Q: What are the target and the starting design?

A: The target is a DUF493 domain-containing protein from Gammaproteobacteria, possibly a single domain of it: MHLNEELWEFPCEFPLKVMGPSEAPLQTIFGAIINKYLPEFDPSTLGIKKSRTGKHQSVTATLWVTDKKQVLGLYEDLAAHQENSSDISLVL

The starting binder is a nanobody: DVQLQESGGGLVQAGGSLRLSCAASGSIDSFIMLGWWRQAPGKEREFVARILFTGRTYLADSVKGRFTISIDSAENTLALQMNRLKPEDTAVYYCFAINKPEYWGQGTQVTVSS

Predicted starting complex, target first:
Amino acid sequence: MHLNEELWEFPCEFPLKVMGPSEAPLQTIFGAIINKYLPEFDPSTLGIKKSRTGKHQSVTATLWVTDKKQVLGLYEDLAAHQENSSDISLVL
Amino acid sequence: DVQLQESGGGLVQAGGSLRLSCAASGSIDSFIMLGWWRQAPGKEREFVARILFTGRTYLADSVKGRFTISIDSAENTLALQMNRLKPEDTAVYYCFAINKPEYWGQGTQVTVSS
């Protein structure tokens, strides 16, 4: 991954989005996972949008990350949640 | 400045198979996550499958058991094996990759005739 380390300049802003059913506690789930890696992140700042039909929601965070391990950990934990429940249908 | 290029689309009869490939200009093993999504005419884009840097895979319920996602490190490609195709699978298929920022391919058409 030698070339990709040149693409990662820390610290930086990192946008991260999760999607799932509108009835899922997605803001709570996403906020808790973020706080594991970024304890000072305020989950009330998460941007929530609903789909045209209202059946789905997306929750967007703009994170200030200082280390590649934070980004990798976020994706691992979100993916694990996606695999083990119906709360998360997509991570971007 | 990563570029993604899909290939392998085409016309196939229902019940048939296709294998899509996505070539990357950089090392494909270096991405956090790679995957496929699709868009049928007049419909919203739909998640199909993704594979993490750990090798763990996840597929949408509509394709689970029929589609397989994989990485071929030797060919530097992401693949989507599509079996038992249905007319409902007709769509433009896009690959995507995430290594800050996200990257998207231009799409490949898959048409499944009844």

Q: Where do they meet?

A: With each chain numbered sequentially, the nanobody covers a target helix from Leu72 to Glu83, strand residues Cys12, Phe14, Leu90 and Leu92, and Trp8 in the N-terminal loop. All structures and binding effects here are model predictions, not experimental findings.

Q: The first trial is p.Ile32Val+p.Arg56Glu. What happens?

A: It is far inferior by the score. In the starting design, CDR1's Ile32 rests against target Trp8 and Tyr75, and CDR2's Arg56 forms a salt bridge with target Glu83. The variant has no reliable pose. Charge repulsion and reduced packing are both plausible causes.

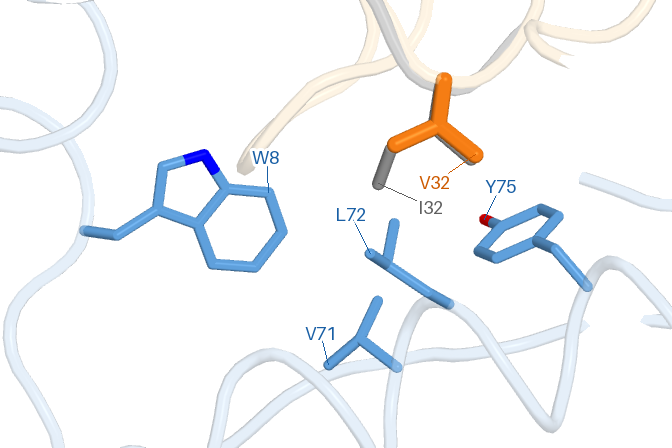
Close-up of p.Ile32Val, overlaid on the earlier pose, by target Trp8, Val71, Leu72 and Tyr75, with the old side chain gray, the new orange and the target blue. In every panel, a dashed line is a polar contact in that particular model; the text counts only contacts that most of the models share.

Q: What about p.Asp29Phe in CDR1?

A: The score is essentially unchanged. Asp29 has no steady partner, while Phe29 makes a backbone-to-backbone hydrogen bond with target Asn4, which needs no aromatic ring. Binder Lys100 loses its packing on target Trp8. The starting design stays.

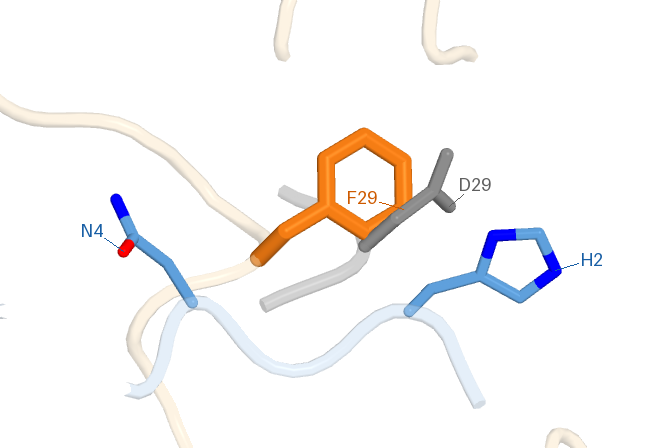
The p.Asp29Phe substitution near target His2 and Asn4.

Q: And p.Ser30Tyr+p.Thr57Ser?

A: Predicted binding is about the same. In CDR1, Ser30 grazes target Asn4, whereas Tyr30 lies against His2. CDR2's position 57 only brushes target Glu83 either way, and binder Lys100 again leaves Trp8. Neither substitution is kept.

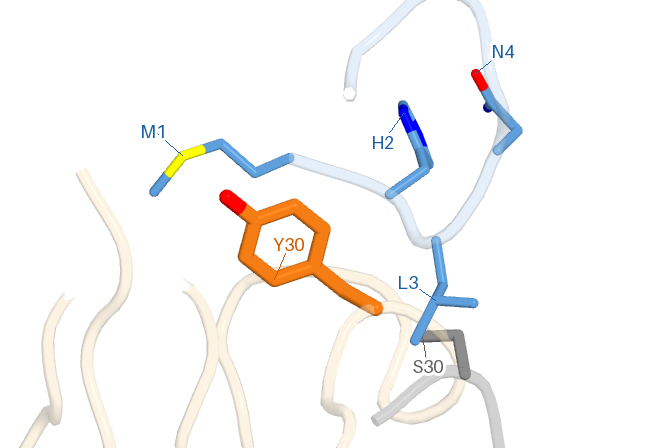
The p.Ser30Tyr substitution beside target Met1 to Asn4.

Q: How does p.Tyr58Lys+p.Lys100Pro fare?

A: It is predicted to bind far more weakly. CDR2's Tyr58 normally lies against target Gln82 and Glu83, and CDR3's Lys100 against Trp8, Cys12 and Phe14. No dependable pose emerges. Losing the ring could matter, as could proline's constraint on the loop.

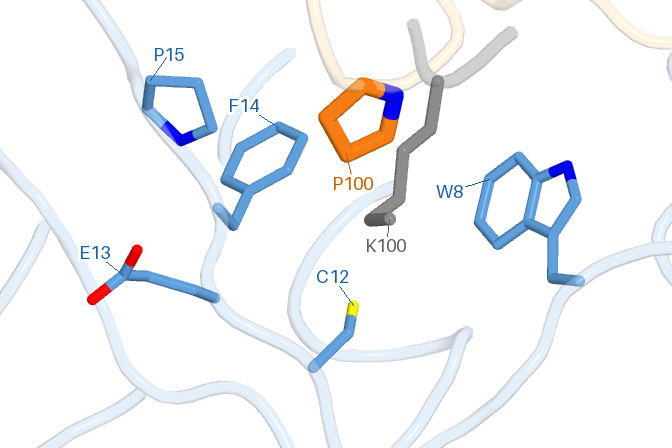
The p.Lys100Pro substitution near target Trp8, Cys12 and Phe14.

Q: What does p.Asn99Ser do in CDR3?

A: It ties by the score and is not kept. Asn99 packs against target Trp8 and hydrogen-bonds to it; serine retains only the packing, and binder Lys100 loses touch with Trp8 and Phe14. That hydrogen bond appears dispensable.

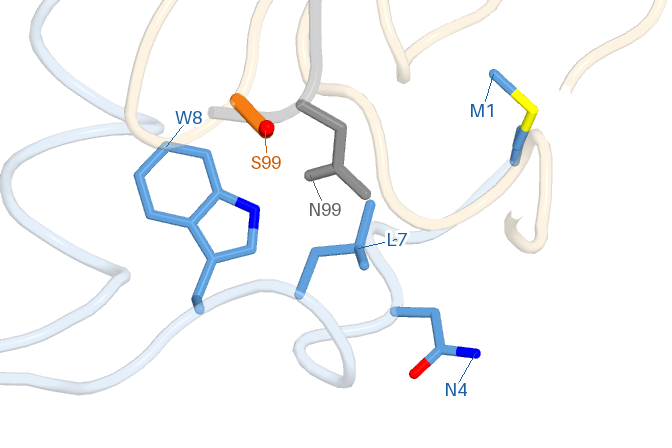
The p.Asn99Ser substitution near target Leu7 and Trp8.

Q: And its neighbor, p.Ile98Arg?

A: This is superior by the score and becomes the running best. Ile98 contacts target Tyr75 and Leu92. Arginine keeps both, reaches Phe14, and hydrogen-bonds to Tyr75 and the backbone of Pro15. Its long stem probably preserves the nonpolar packing while its tip finds polar partners beyond isoleucine's reach.

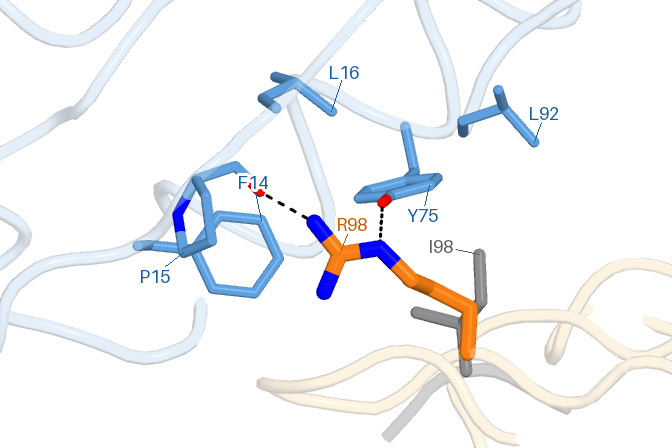
The p.Ile98Arg substitution among target Phe14, Pro15, Tyr75 and Leu92.

Q: What comes of p.Phe31Val in CDR1?

A: It scores level with the running best, which stays. Phe31 hardly meets target Met1, whereas valine packs against it. A contact with a chain end, often mobile, may be worth little.

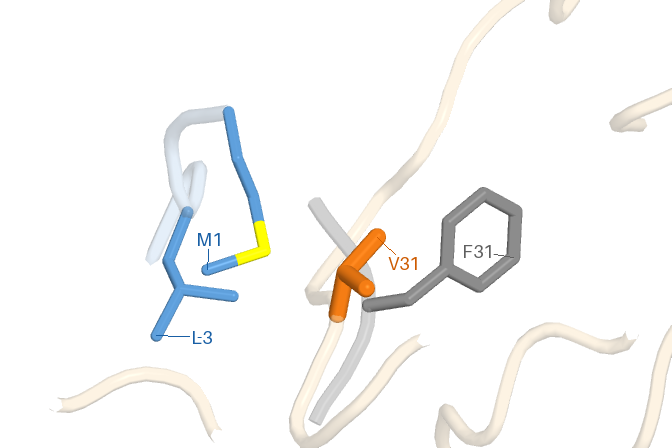
The p.Phe31Val substitution near target Met1 and Leu3.

Q: What about p.Ser30Asp+p.Phe53Ile?

A: The pair is predicted to bind far more tightly, and both carry forward. Ser30 only skims target His2 and Leu3; Asp30 packs against and hydrogen-bonds to Asn4, with a backbone hydrogen bond to Trp8. In CDR2, Phe53 covers target Met1, Leu72 and Glu76, while Ile53 just grazes Leu72.

Binder Ile32 gains target Val71 and Leu72, and Met33 gains Tyr75, although Arg50 loses its salt bridge to Glu83. CDR1 may be settling closer to the helix, but neither substitution can take the credit alone.

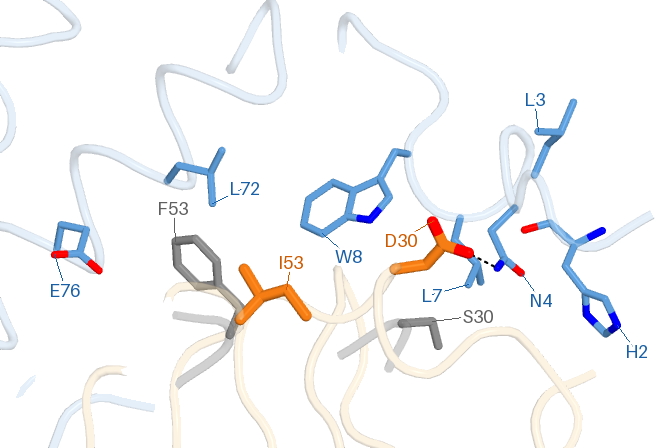
The p.Ser30Asp+p.Phe53Ile substitutions near target Asn4, Trp8, Leu72 and Glu76.

Q: How does p.Ser27Asn+p.Arg50Tyr compare?

A: It is much inferior by the score. CDR1's position 27 loses a faint contact with target Asn4. In CDR2, Tyr50 keeps arginine's hydrogen bond to target Gln82 and adds packing on Ala79. Binder Arg56 gains Glu76, but Met33 leaves Leu92 and Arg98 leaves Phe14, so the cost may lie along the target's strands.

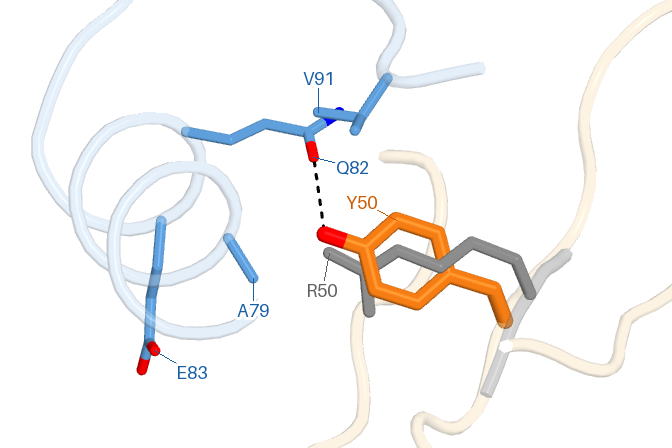
The p.Arg50Tyr substitution near target Ala79, Gln82 and Glu83.

Q: And p.Met33Ile+p.Lys100Phe?

A: Much weaker binding is predicted. CDR1's Met33 spans target Tyr75 and Leu92, whereas the shorter, branched isoleucine reaches only Tyr75. Phe100 keeps lysine's contact with target Phe14 but trades Cys12 for Trp8. Either change could be responsible.

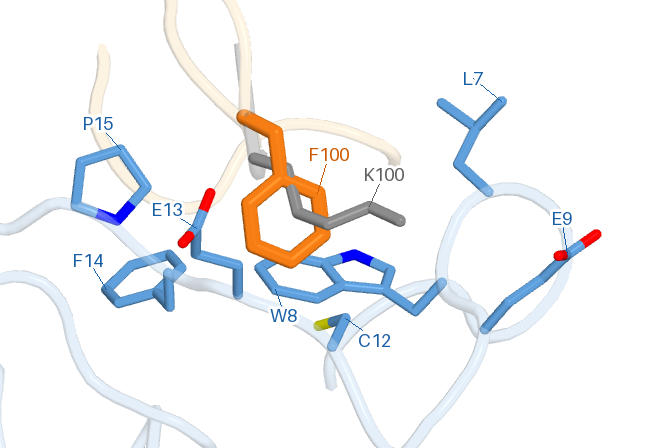
The p.Lys100Phe substitution near target Trp8, Cys12 and Phe14.

Q: What happens with p.Leu52Tyr+p.Arg98Tyr?

A: By the score it is far inferior. In the running best, CDR2's Leu52 sits against target Tyr75 and Glu76, and Arg98 engages Phe14 and the Pro15 backbone. The variant's pose is uncertain; the rigid rings may fit poorly, and tyrosine cannot reproduce arginine's tip.

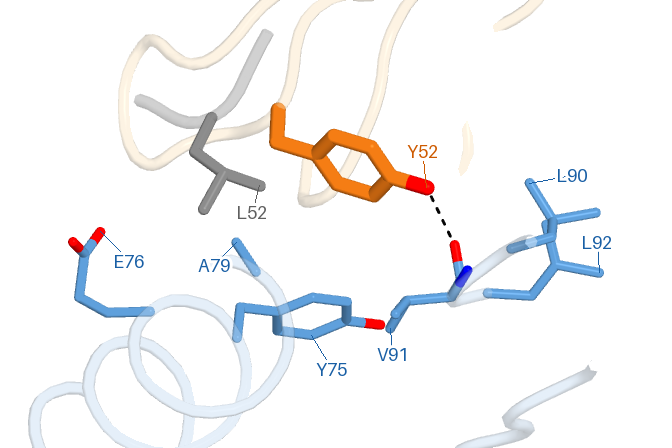
The p.Leu52Tyr substitution near target Tyr75, Glu76 and Ala79.

Q: What about p.Asp30Lys+p.Asn99Val?

A: It is predicted to bind much more weakly. Lys30 keeps the backbone bond to target Trp8 and exchanges Asn4 for packing on Leu7 and a salt bridge with Glu6. Val99 touches Leu7 as well as Trp8. Binder Asp29 takes over Asn4, and Arg50 regains Glu83. These contacts do not explain the loss.

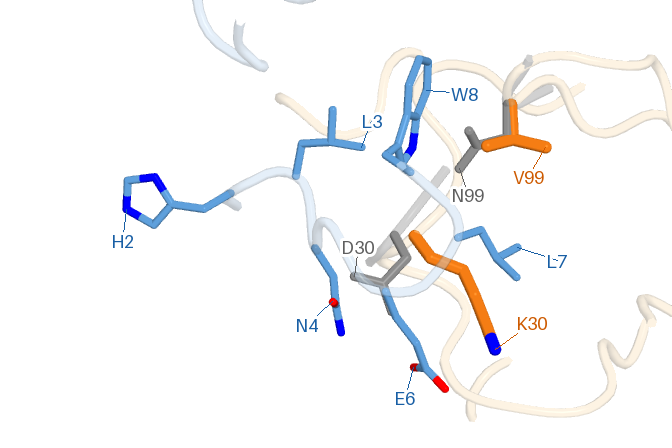
The p.Asp30Lys+p.Asn99Val substitutions near target Asn4, Glu6, Leu7 and Trp8.

Q: And p.Ile53Asn+p.Arg56Tyr?

A: This proves far inferior by the score. Ile53 has only marginal contact with target Leu72, but Arg56 forms salt bridges with Glu76 and Glu83 and lies against Ala80. The variant cannot be placed reliably. Removing the positive charge from this acidic patch is a likely cause, though not an isolated one.

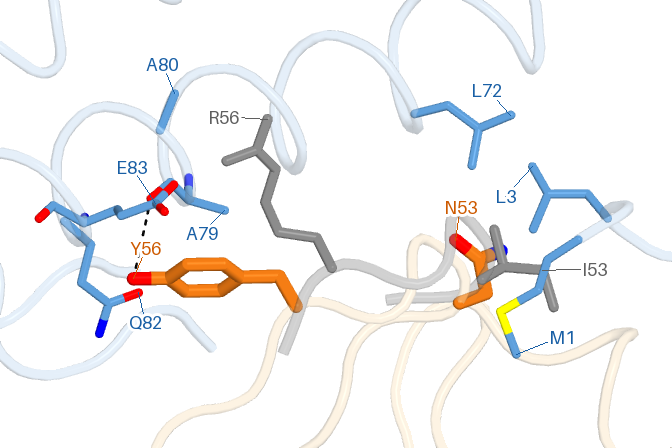
The p.Ile53Asn+p.Arg56Tyr substitutions near target Leu72, Ala80 and Glu83.

Q: What does p.Ile32Thr do alone?

A: Predicted binding becomes far weaker. Ile32 nestles among target Trp8, Val71, Leu72 and Tyr75; threonine keeps all but Val71. It probably underfills this hydrophobic pocket and places a hydroxyl in nonpolar surroundings. A need for bulk here also fits the earlier valine variant.

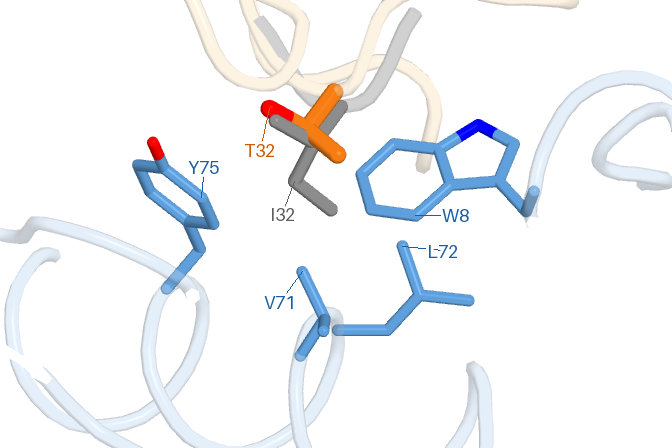
The p.Ile32Thr substitution among target Trp8, Val71, Leu72 and Tyr75.

Q: How about p.Thr54His+p.Thr57Asn in CDR2?

A: The score marks it as much inferior. Like threonine, His54 packs against and hydrogen-bonds to target Glu76, and position 57 still just brushes Glu83. The contacts leave the drop unexplained.

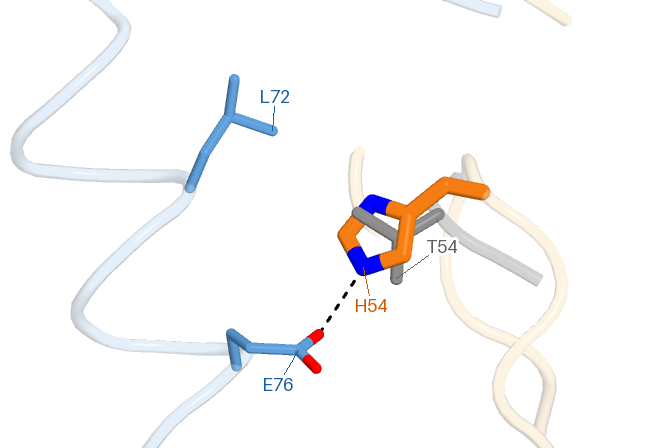
The p.Thr54His substitution near target Leu72 and Glu76.

Q: And p.Arg50Tyr+p.Lys100Trp?

A: Binding is predicted to be far weaker. Arg50 normally hydrogen-bonds to target Gln82, and Lys100 lies along Cys12 and Phe14. With no trustworthy pose, crowding by the rings is only a guess. Both positions also change in earlier inferior pairs, but never alone.

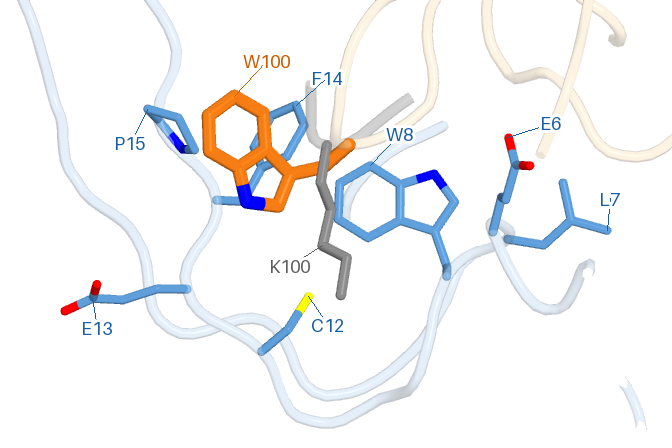
The p.Lys100Trp substitution near target Trp8, Cys12 and Phe14.

Q: What comes of p.Arg56Trp+p.Asn99Leu?

A: It is inferior by the score, by a wide margin. Trp56 covers target Ala79, Ala80 and Glu83 but forfeits arginine's salt bridges, while Leu99 adds target Leu7 to Trp8. Extra packing apparently cannot replace the charge, though leucine may share the blame.

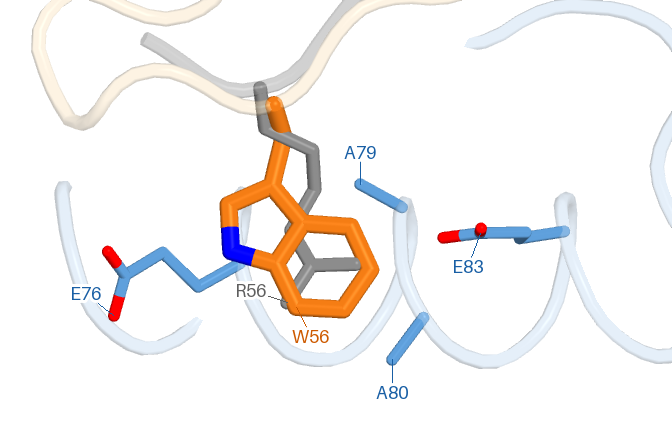
The p.Arg56Trp substitution near target Glu76, Ala79, Ala80 and Glu83.

Q: What about p.Asp30Trp+p.Thr54Ser?

A: It is predicted to bind more tightly and becomes the running best. Trp30 gives up aspartate's hydrogen bond to target Asn4, but packs against Asn4 and Leu7 and keeps the backbone bond to Trp8. Ser54 retains the hydrogen bond to target Glu76 without threonine's packing. Binder Asp29, Ile32 and Ile53 gain packing on target Asn4, Leu3 and Met1, respectively. Fuller coverage of the N-terminal loop may explain the pair's gain.

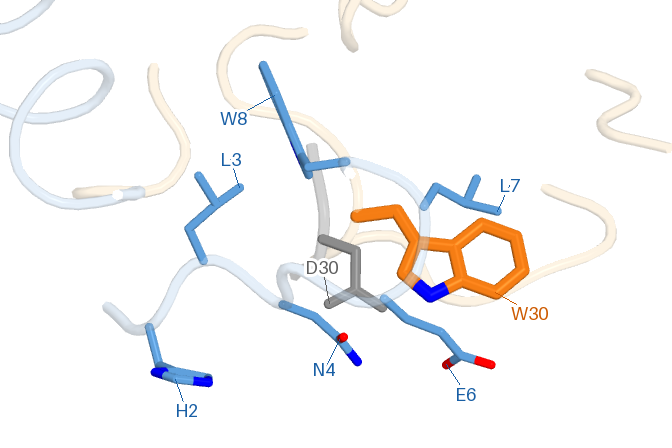
The p.Asp30Trp substitution near target Asn4, Leu7 and Trp8.

Q: And p.Arg98Pro?

A: By the score it is far inferior. Arg98 rests on target Phe14 and hydrogen-bonds to Tyr75 and the backbones of Pro15 and Leu92. The variant has no convincing pose. Proline lacks both that reach and any hydrogen-bond donor, and may also distort CDR3.

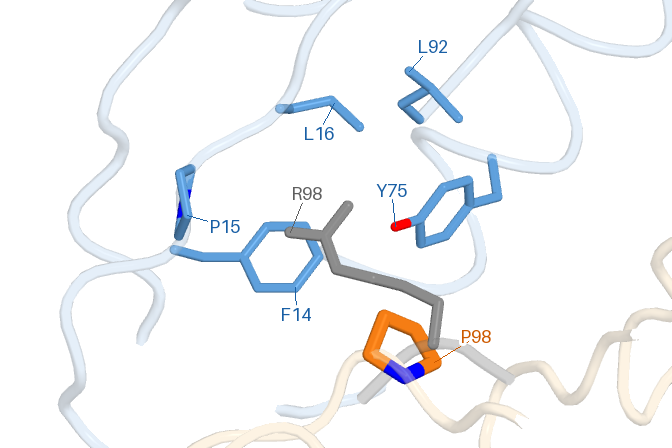
The p.Arg98Pro substitution among target Phe14, Pro15, Tyr75 and Leu92.

Q: Which design is best overall?

A: The one carrying p.Ser30Trp+p.Phe53Ile+p.Thr54Ser+p.Ile98Arg, which has a confidently modelled interface and is predicted to bind far more tightly than the start: DVQLQESGGGLVQAGGSLRLSCAASGSIDWFIMLGWWRQAPGKEREFVARILISGRTYLADSVKGRFTISIDSAENTLALQMNRLKPEDTAVYYCFARNKPEYWGQGTQVTVSS

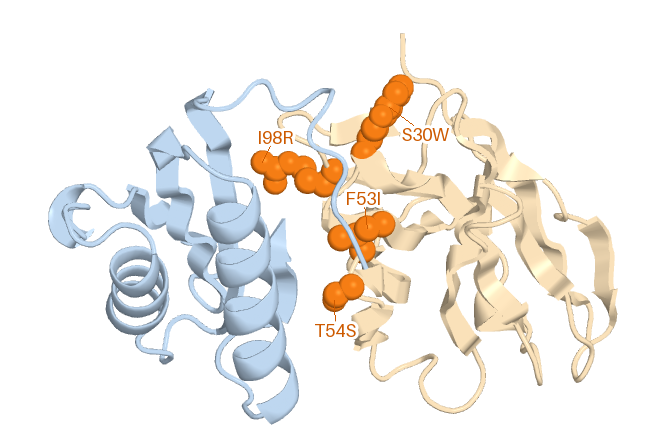
The final complex, with the target pale blue, the binder pale orange and side chains that differ from the start as orange spheres.

Q: What does this target want from a binder?

A: The clearest predictions, from single substitutions, favor a hydrophobic isoleucine at binder position 32, between target Trp8 and the helix, and arginine at 98, combining packing with hydrogen bonds around target Tyr75 and Pro15.

Paired substitutions suggest keeping Arg56 opposite target Glu76 and Glu83, and favor Trp30 along the N-terminal loop, with Ile53 and a small hydrogen-bonding Ser54. They also support retaining Met33, Arg50, Leu52, Tyr58 and Lys100. Binder framework residues Trp37 and Phe47, both untested, provide aromatic cover for target Leu90.

The predictions disfavor threonine at 32, proline at 98 and, less certainly, loss of positive charge at 56 or aromatic rings at 50, 52 and 100. Added contacts alone, even salt bridges, do not ensure tighter predicted binding.